# Shaping a nanobody against an Armatimonas acetyltransferase

The target was a GNAT superfamily N-acetyltransferase from Armatimonas: MFTIKETSADSLLALRWRVLRPGRPESTTHFPGDDLPTTRHFAALDQKGEVIGCASVLEADSRLQLRGMATAPEWQGKGVGRAVLEAVHQYASHRALPLWCNARVSAVGFYEKNGWQVEGDRFEVPDVGPHYKMHYVTGRLPGPESPRLMPPTTKRPEAA

The starting binder was a 120-residue nanobody: QLQLVESGGGLVQAGGSLRLSCTASGFGRSMGWFRQGPGKEREFVASIIGRQGLTYYADSVKGRFTISRDNAKNTLYLQMNSLKSEDTAVYYCAAASDFTTGIELFYDYWGKGTRVTVSS

Co-folded model of the target and the binder:
């Protein structure tokens, strides 16, 4: 099982390297804008606290760009990516800003199943491959989005 | 302070079905069912997370149990089918402020439980 946490870019580098930059220099795991104060980083953590999924959200031009979406191979098909994406969607809803990404062609189906639409034509990203621009369609929430819990201010347990 | 009250427990024969309810004063980002069998540690059963209602199940109940919720009634459900003697436990409704699938330590709010007994 796993939990979604907001985290730092440094926590994501190993998973980015393994999944998004295999065989490339470690420096390629640092993405432009990772250190901007408005950039947000999300991790899925297993019971041991290891990062098994991630995504980052960059704010620019009054829009939010999702990038760096990755799931550890041994966790594929277990709903990790969908859970990370749901956390990103709720963040974007809170900010009331448009959410978009450059999706690898192989991931377009995943995004479409989760409320995203393709925008425009296919293009190439050097050294990465074919992509589509996609945007999240801000849908009406079915019933109440959720009543928010009032979390304990300081009582959140550490992952053991 | 979030309040969670389970109901619907009881005695049922093996192979039977039972539906648990949890009335909540509000939902967390994650809602879940846990259970504690006789002489066992409390274990994860099922969770439903986020606005989309993503569902996750323990392997021991997958295909037999279904978690659902009614947002209008603030009620969480657990439909339990094909019950086995190993399903005998006190069942707890729980809520978390984080997106968590089944890590008990992240669940901050708990009901008092409802007993389910599966007879052979």
């Amino acid at each position: 099982m796993f939990t979604i946490k907001e985290t730092s870019a440094d926590s994501l580098l190993a998973l980015r390297w393994r999944v998004l930059r295999p065989g490339r220099p470690e420096s390629t795991t640092h993405f432009p804008g990772d250190d901007l104060p408005t950039t947000r980083h999300f991790a899925a953590l297993d019971q041991k606290g290891e990062v098994i999924g991630c995504a980052s959200v960059l704010e620019a031009d009054s829009r939010l760009q999702l990038r760096g979406m990755a799931t550890a191979p041994e966790w594929q098909g277990k709903g990790v990516g969908r859970a990370v994406l749901e956390a990103v969607h709720q963040y974007a809803s809170h900010r009331a800003l448009p959410l978009w990404c450059n999706a690898r062609v192989s991931a377009v189906g995943f995004y479409e199943k989760n409320g995203w639409q393709v925008e425009g034509d296919r293009f190439e990203v050097p050294d990465v491959g074919p992509h589509y621009k996609m945007h999240y369609v801000t849908g009406r929430l079915p019933g109440p989005e959720s009543p928010r819990l009032m979390p304990p201010t300081t009582k959140r347990p550490e992952a053991a | 302070q979030l309040q969670l009250v389970e109901s619907g427990g009881g005695l049922v024969q093996a192979g039977g079905s039972l539906r648990l309810s949890c009335t909540a004063s509000g939902f967390g980002r994650s809602m879940g069912w846990f259970r504690q069998g006789p002489g066992k540690e409390r274990e994860f059963v099922a969770s439903i997370i986020g606005r989309q209602g993503l569902t996750y199940y323990a392997d021991s109940v997958k295909g037999r149990f279904t978690i659902s919720r009614d947002n209008a009634k603030n009620t969480l459900y657990l439909q339990m089918n094909s019950l086995k003697s190993e399903d005998t436990a006190v069942y707890y409704c729980a809520a978390a402020s984080d997106f968590t699938t089944g890590i008990e330590l992240f669940y901050d709010y708990w009901g008092k439980g409802t007993r389910v007994t599966v007879s052979s």

Every structure and binding outcome here was predicted, and nothing was measured. Residues are numbered sequentially along each chain, not by an antibody scheme.

The site combined the target's N-terminal segment, Met1 to Lys5, with a helix carrying Arg82, Glu86, Ala87 and Gln90. The nanobody's third binding loop, CDR3, ran along that segment, while CDR2 met the helix and CDR1 lay near the target's proline-rich tail. Each mutant was compared with the parent sequence, meaning the best design up to that point.

## Along the target's strand and helix

Our calculations indicated that combining Arg29 to Tyr, Asp98 to Ser and Phe99 to Tyr disfavored complex formation. Binder Asp98 had formed a salt bridge with target Lys5, Phe99 had rested against target Ile4, Ala87 and Gln90, and Arg29 had lacked a stable partner. The mutant could not be placed reliably. Losing the salt bridge may have hurt, but that change was not tested alone.

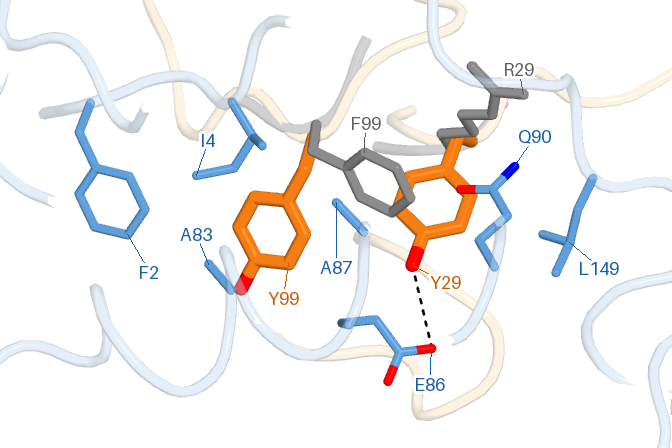
Phe99 to Tyr and Arg29 to Tyr, with old side chains in gray, new ones in orange, and target residues including Ile4 and Gln90 in blue. Only one of the repeated predictions is pictured each time, with dashes for its possible hydrogen bonds; only those that persist from model to model count as bonds in the text.

The Arg51 to Tyr mutant, in CDR2, was classed as neutral for predicted affinity. Its backbone still hydrogen-bonded to target Glu86, while the ring traded target Leu141 for Gln90, Pro142, Pro147 and Leu149. The broader packing brought no evident benefit, so arginine stayed.

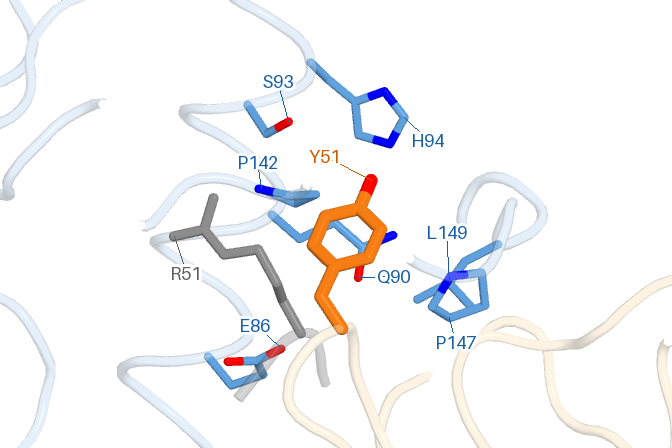
Arg51 to Tyr, with target Glu86, Gln90 and Pro147.

There was reason to expect that Gln52 to Arg made binding stronger. Both residues lay against target Glu86 and bonded to it through their backbone, but the longer, positive arginine added a salt bridge to it and a hydrogen bond to target Asn114. These gains apparently outweighed repulsion from nearby target Arg82, and the mutant became the parent sequence.

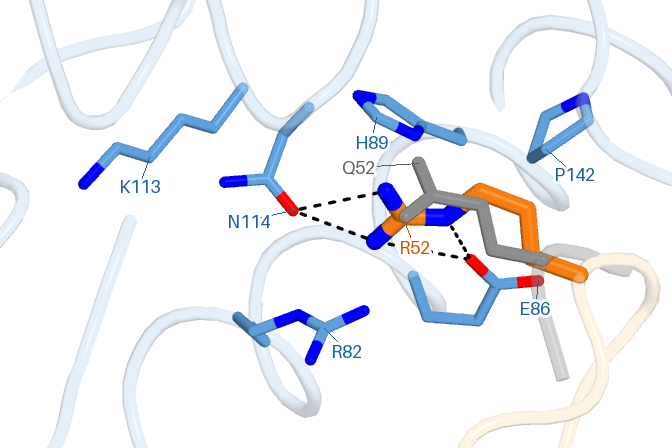
Gln52 to Arg, with target Arg82, Glu86 and Asn114.

Modelled binding strength for Thr101 to Val, in CDR3, was far higher than for the parent sequence. Valine gave up threonine's side-chain hydrogen bond to target Phe2 but kept the backbone pairing and packing there. Swapping a hydroxyl for a methyl probably suited this aromatic neighbor without adding bulk. Binder Phe99 also gained contacts with target Thr3 and Glu86, and Val101 was carried forward.

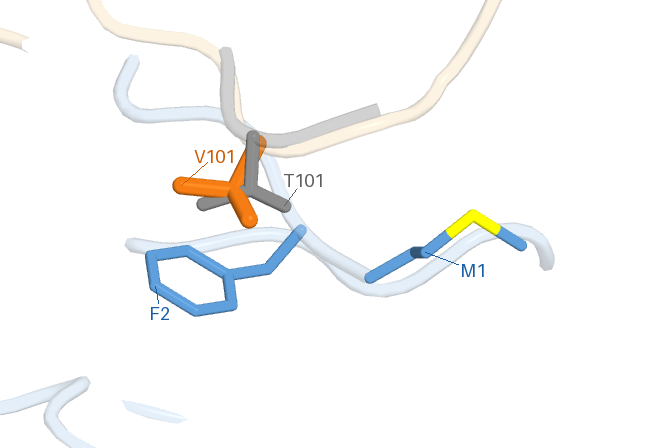
Thr101 to Val, with target Met1 and Phe2.

## CDR1 beside the tail

The calculations indicated that Gly28 to Met disfavored the complex. Glycine had only grazed target Met150, and methionine found no lasting partner as the nanobody shifted position. The mutation was dropped.

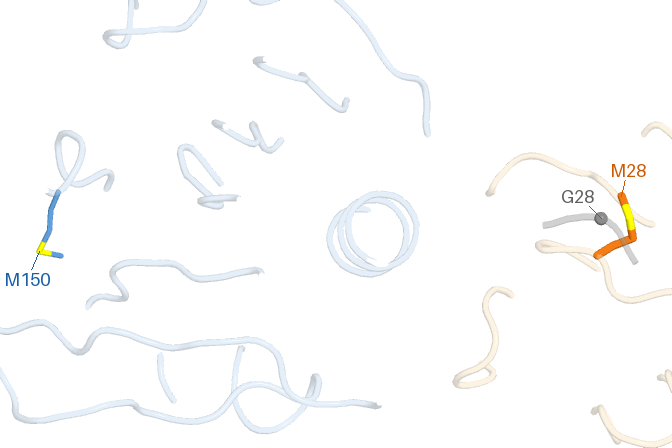
Gly28 to Met, with target Met150.

Gly28 to Ala was classed as reducing predicted affinity. Alanine made no stable contact either, the nanobody moved, and binder Arg51 and Arg52 lost their backbone hydrogen bonds to target Glu86. A small change in one loop thus seemed to disturb another, and glycine stayed.

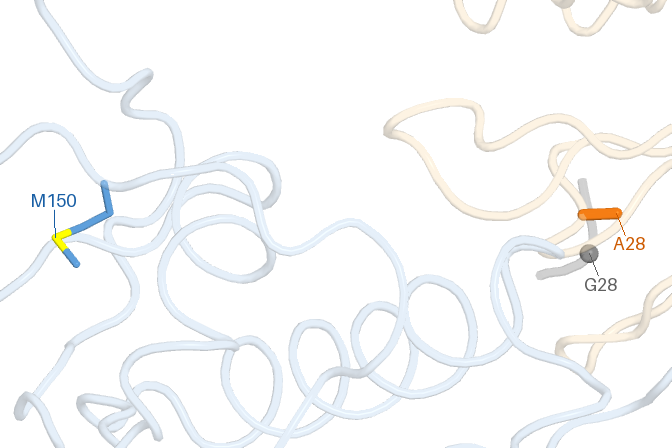
Gly28 to Ala, with target Met150.

## CDR3 between strand and helix

There was reason to expect that Val101 to Tyr made binding much weaker. Valine had paired with the backbone of target Phe2 and nestled against that residue, whereas tyrosine yielded no dependable model of the complex. The large ring probably did not fit, and valine was retained.

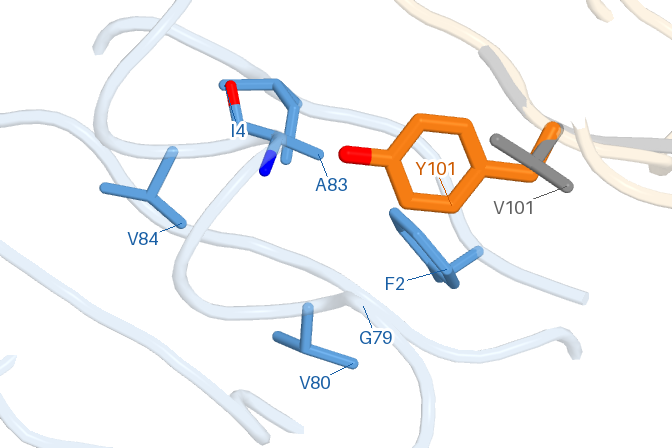
Val101 to Tyr laid onto the parent's pose, with target Phe2, Ile4 and Ala83.

Computed binding for Phe99 to Tyr alone was stronger than for the parent sequence. Tyrosine preserved the backbone hydrogen bonds to target Thr3 and Ile4 and the packing against Ile4, Glu86 and Ala87, losing only Gln90. These contacts did not explain the gain. Tyr99 was kept, although it had earlier been part of an unfavorable triple mutant.

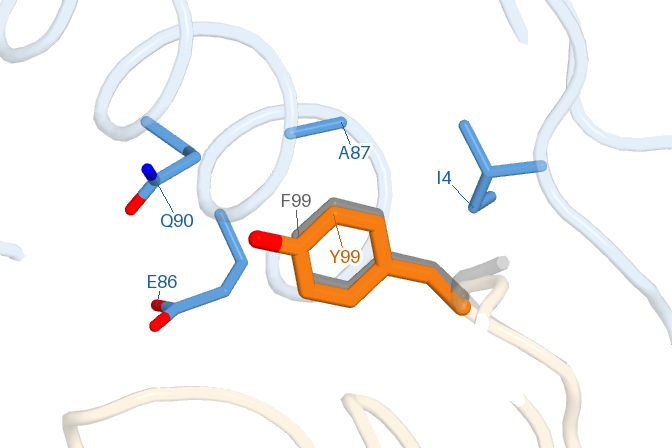
Phe99 to Tyr, with target Ile4, Glu86, Ala87 and Gln90.

## Across the three loops

Our calculations indicated that Phe27 to Lys worked against complex formation. In CDR1, phenylalanine had leaned on target Pro147 and paired backbones with Met150, while lysine held neither contact. Aromatic rings stack well on proline, which a flexible, charged chain probably could not imitate. Phe27 stayed.

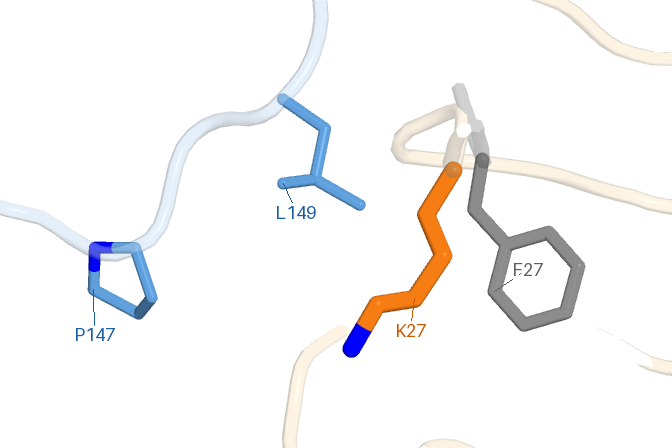
Phe27 to Lys, with target Pro147 and Leu149.

The Arg51 to Ile mutant was predicted to be affinity-neutral and was not adopted. Isoleucine retained the backbone bond to target Glu86 and the contact with Leu149, and added Pro142. As with tyrosine, removing the positive charge here seemed to cost nothing.

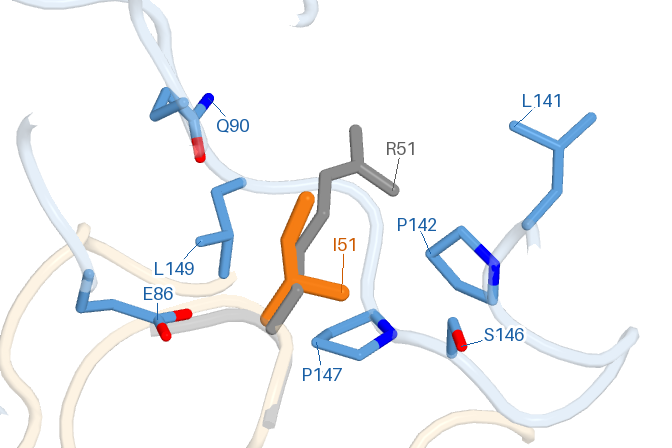
Arg51 to Ile, with target Glu86, Pro142 and Leu149.

Tyr99 to His was expected to make binding far weaker. Tyrosine had bridged the target's strand and helix, but with histidine no reliable arrangement emerged. The smaller, more polar ring may have covered target Ile4 and Ala87 less well than either phenylalanine or tyrosine. Tyr99 remained.

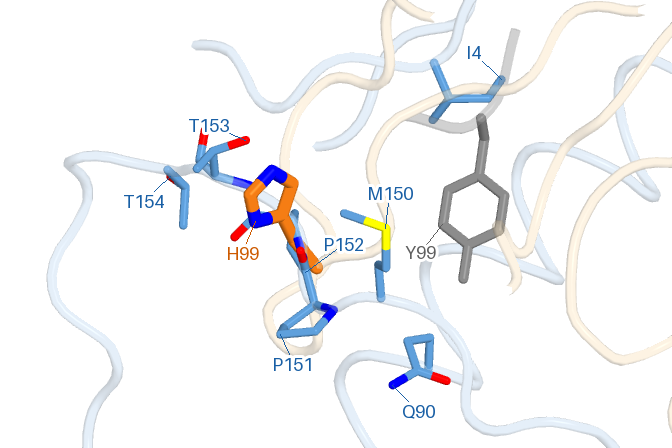
Tyr99 to His laid onto the parent's pose, with target Ile4 and Gln90.

Predicted binding for Arg29 to Ile, Arg52 to Asn and Ser97 to Phe together fell far below that of the parent sequence. Binder Arg29 had touched target Pro152, Ser97 had brushed Pro152 and Thr153, and Arg52 had engaged Glu86 and Asn114. A lost salt bridge or crowding by phenylalanine could have contributed, but without a trustworthy structure the cause stayed open. None of the three was kept.

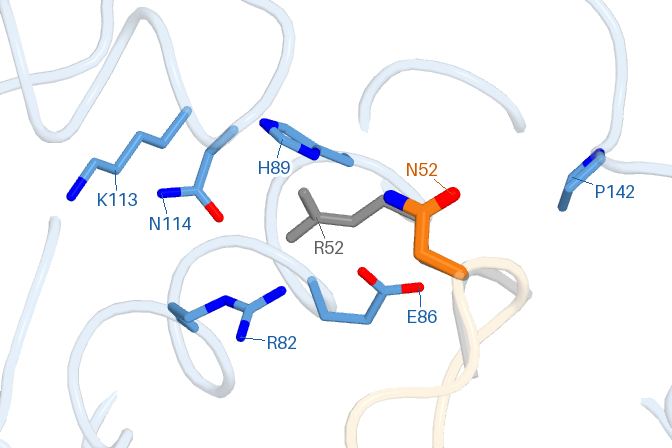
Arg52 to Asn laid onto the parent's pose, with target Glu86 and Asn114.

The calculations indicated that combining Gly28 to Ile, Arg51 to Ala and Leu105 to Lys favored complex formation. Binder Ala51 kept the backbone bond to target Glu86 but let go of Leu149, and neither Ile28 nor Lys105 held a stable contact. Elsewhere, binder Arg29 gained target Met150, and binder Tyr99 reached target Gln90. No single mutation could be credited, and all three entered the parent sequence.

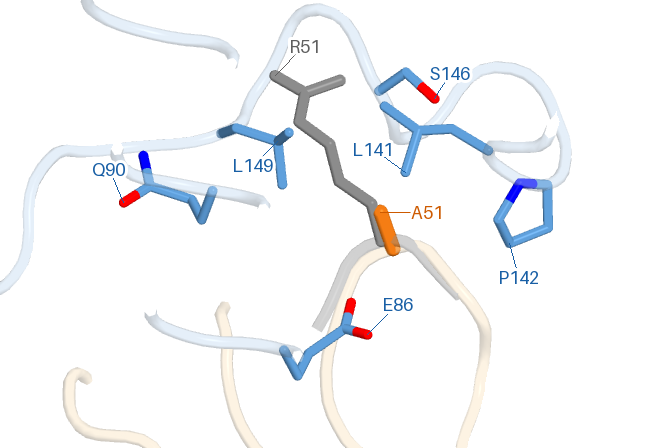
Arg51 to Ala, with target Glu86 and Leu149.

## The rim of the interface

Arg29 to Ala was classed as neutral for modelled affinity. Arginine's contact with target Met150 gave way to backbone pairing with Glu145 and packing against Ser146. As the pose changed, binder Phe27 and Ala51 also met target Pro144. The tail seemed to offer alternative contacts of similar value, and the parent sequence stood.

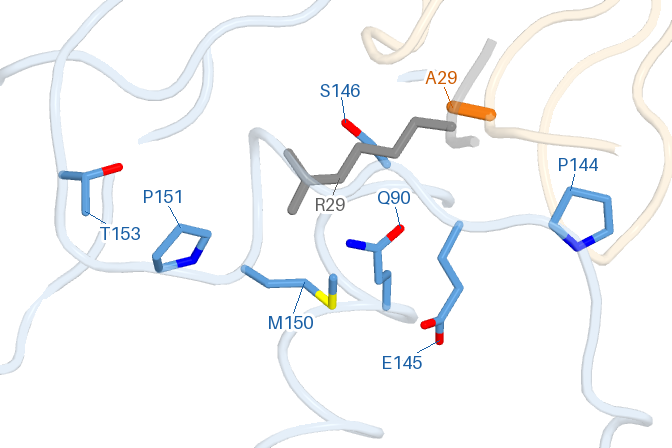
Arg29 to Ala, with target Glu145, Ser146 and Met150.

There was reason to expect that Asp108 to Leu made binding neither stronger nor weaker. At this position near the end of CDR3, neither residue consistently touched the target, so the hydrophobic side chain presumably had little to bury against. The pose moved, binder Arg29 lost target Met150, and the mutation was set aside.

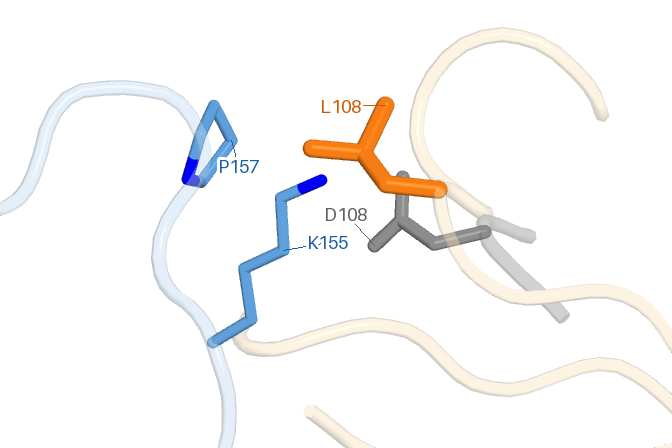
Asp108 to Leu, with target Lys155 and Pro157.

## Helix, strand and tail

Computed binding strength for Arg52 to Ser seemed level with the parent sequence. Serine lost the salt bridge to target Glu86 and the contacts with Asn114, but kept the backbone bond and offered Glu86 a side-chain hydrogen bond. That bond may have compensated in the shifted pose. Arg52 stayed, though its charge appeared dispensable.

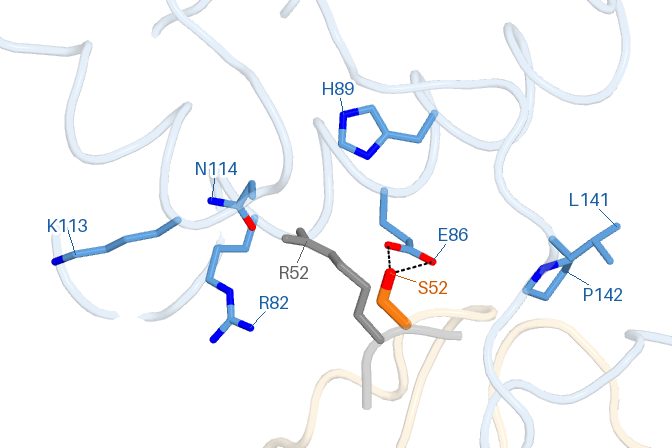
Arg52 to Ser, with target Glu86 and Asn114.

Our calculations indicated that Ile28 to Ala, Arg29 to Tyr and Thr100 to Trp together strongly disfavored the complex. Binder Thr100 had hydrogen-bonded to the backbone of target Phe2 and lain against Thr3, while Arg29 had touched target Met150 and Ile28 had no regular partner. The mutant gave no credible bound structure and was discarded. Tryptophan may have disrupted the strand pairing, although it was not tested alone.

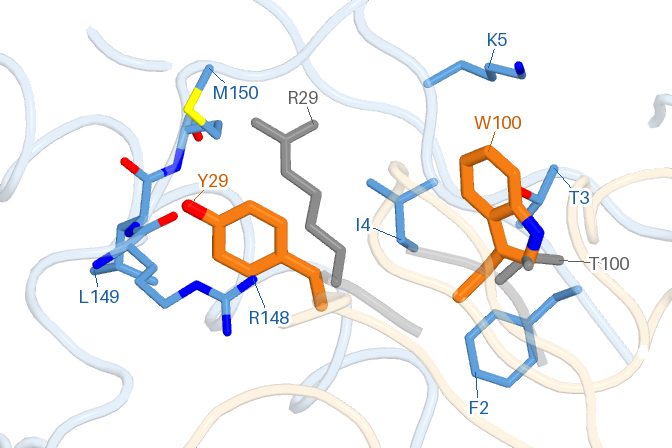
Thr100 to Trp and Arg29 to Tyr laid onto the parent's pose, with target Phe2, Thr3 and Met150.

Arg29 to Tyr by itself was predicted to be affinity-neutral and was not retained. In an altered pose, the ring met target Pro147 in place of Met150. This tolerance suggested that the preceding loss involved binder position 28, position 100 or the combination.

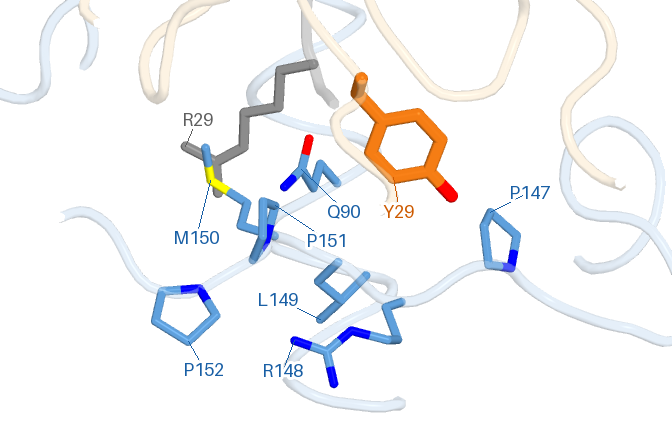
Arg29 to Tyr, with target Pro147 and Met150.

## The whole interface

The best design carried Gly28 to Ile, Arg51 to Ala, Gln52 to Arg, Phe99 to Tyr, Thr101 to Val and Leu105 to Lys. Its complex was modelled with confidence, and its predicted binding was far better than that of the start.

Its sequence was: QLQLVESGGGLVQAGGSLRLSCTASGFIRSMGWFRQGPGKEREFVASIIGARGLTYYADSVKGRFTISRDNAKNTLYLQMNSLKSEDTAVYYCAAASDYTVGIEKFYDYWGKGTRVTVSS

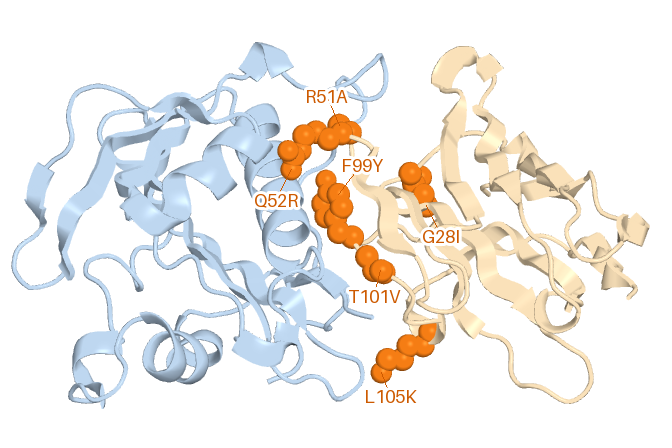
The final complex, with the target in pale blue, the binder in pale orange and side chains that differ from the start as orange spheres.

Above all, the predictions favored a CDR3 that paired its backbone with target Phe2 and Ile4. Binder position 101 did best with compact, hydrophobic valine, and position 99 with a six-membered aromatic ring, tyrosine ahead of phenylalanine. Tyrosine at 101 and histidine at 99 were changes to avoid. Binder Asp98, facing target Lys5, and Thr100 looked worth preserving, though both were only changed alongside other mutations.

In CDR2, the models favored backbone bonds from positions 51 and 52 to target Glu86, plus a side chain at 52 that also bonded to it, as arginine and serine did. Near the target's tail, they preferred phenylalanine to lysine at binder position 27 and disfavored methionine or alanine as single changes at 28. Binder positions 29, 51 and 108 were tolerant, and simply adding contacts with the tail did not improve predicted binding.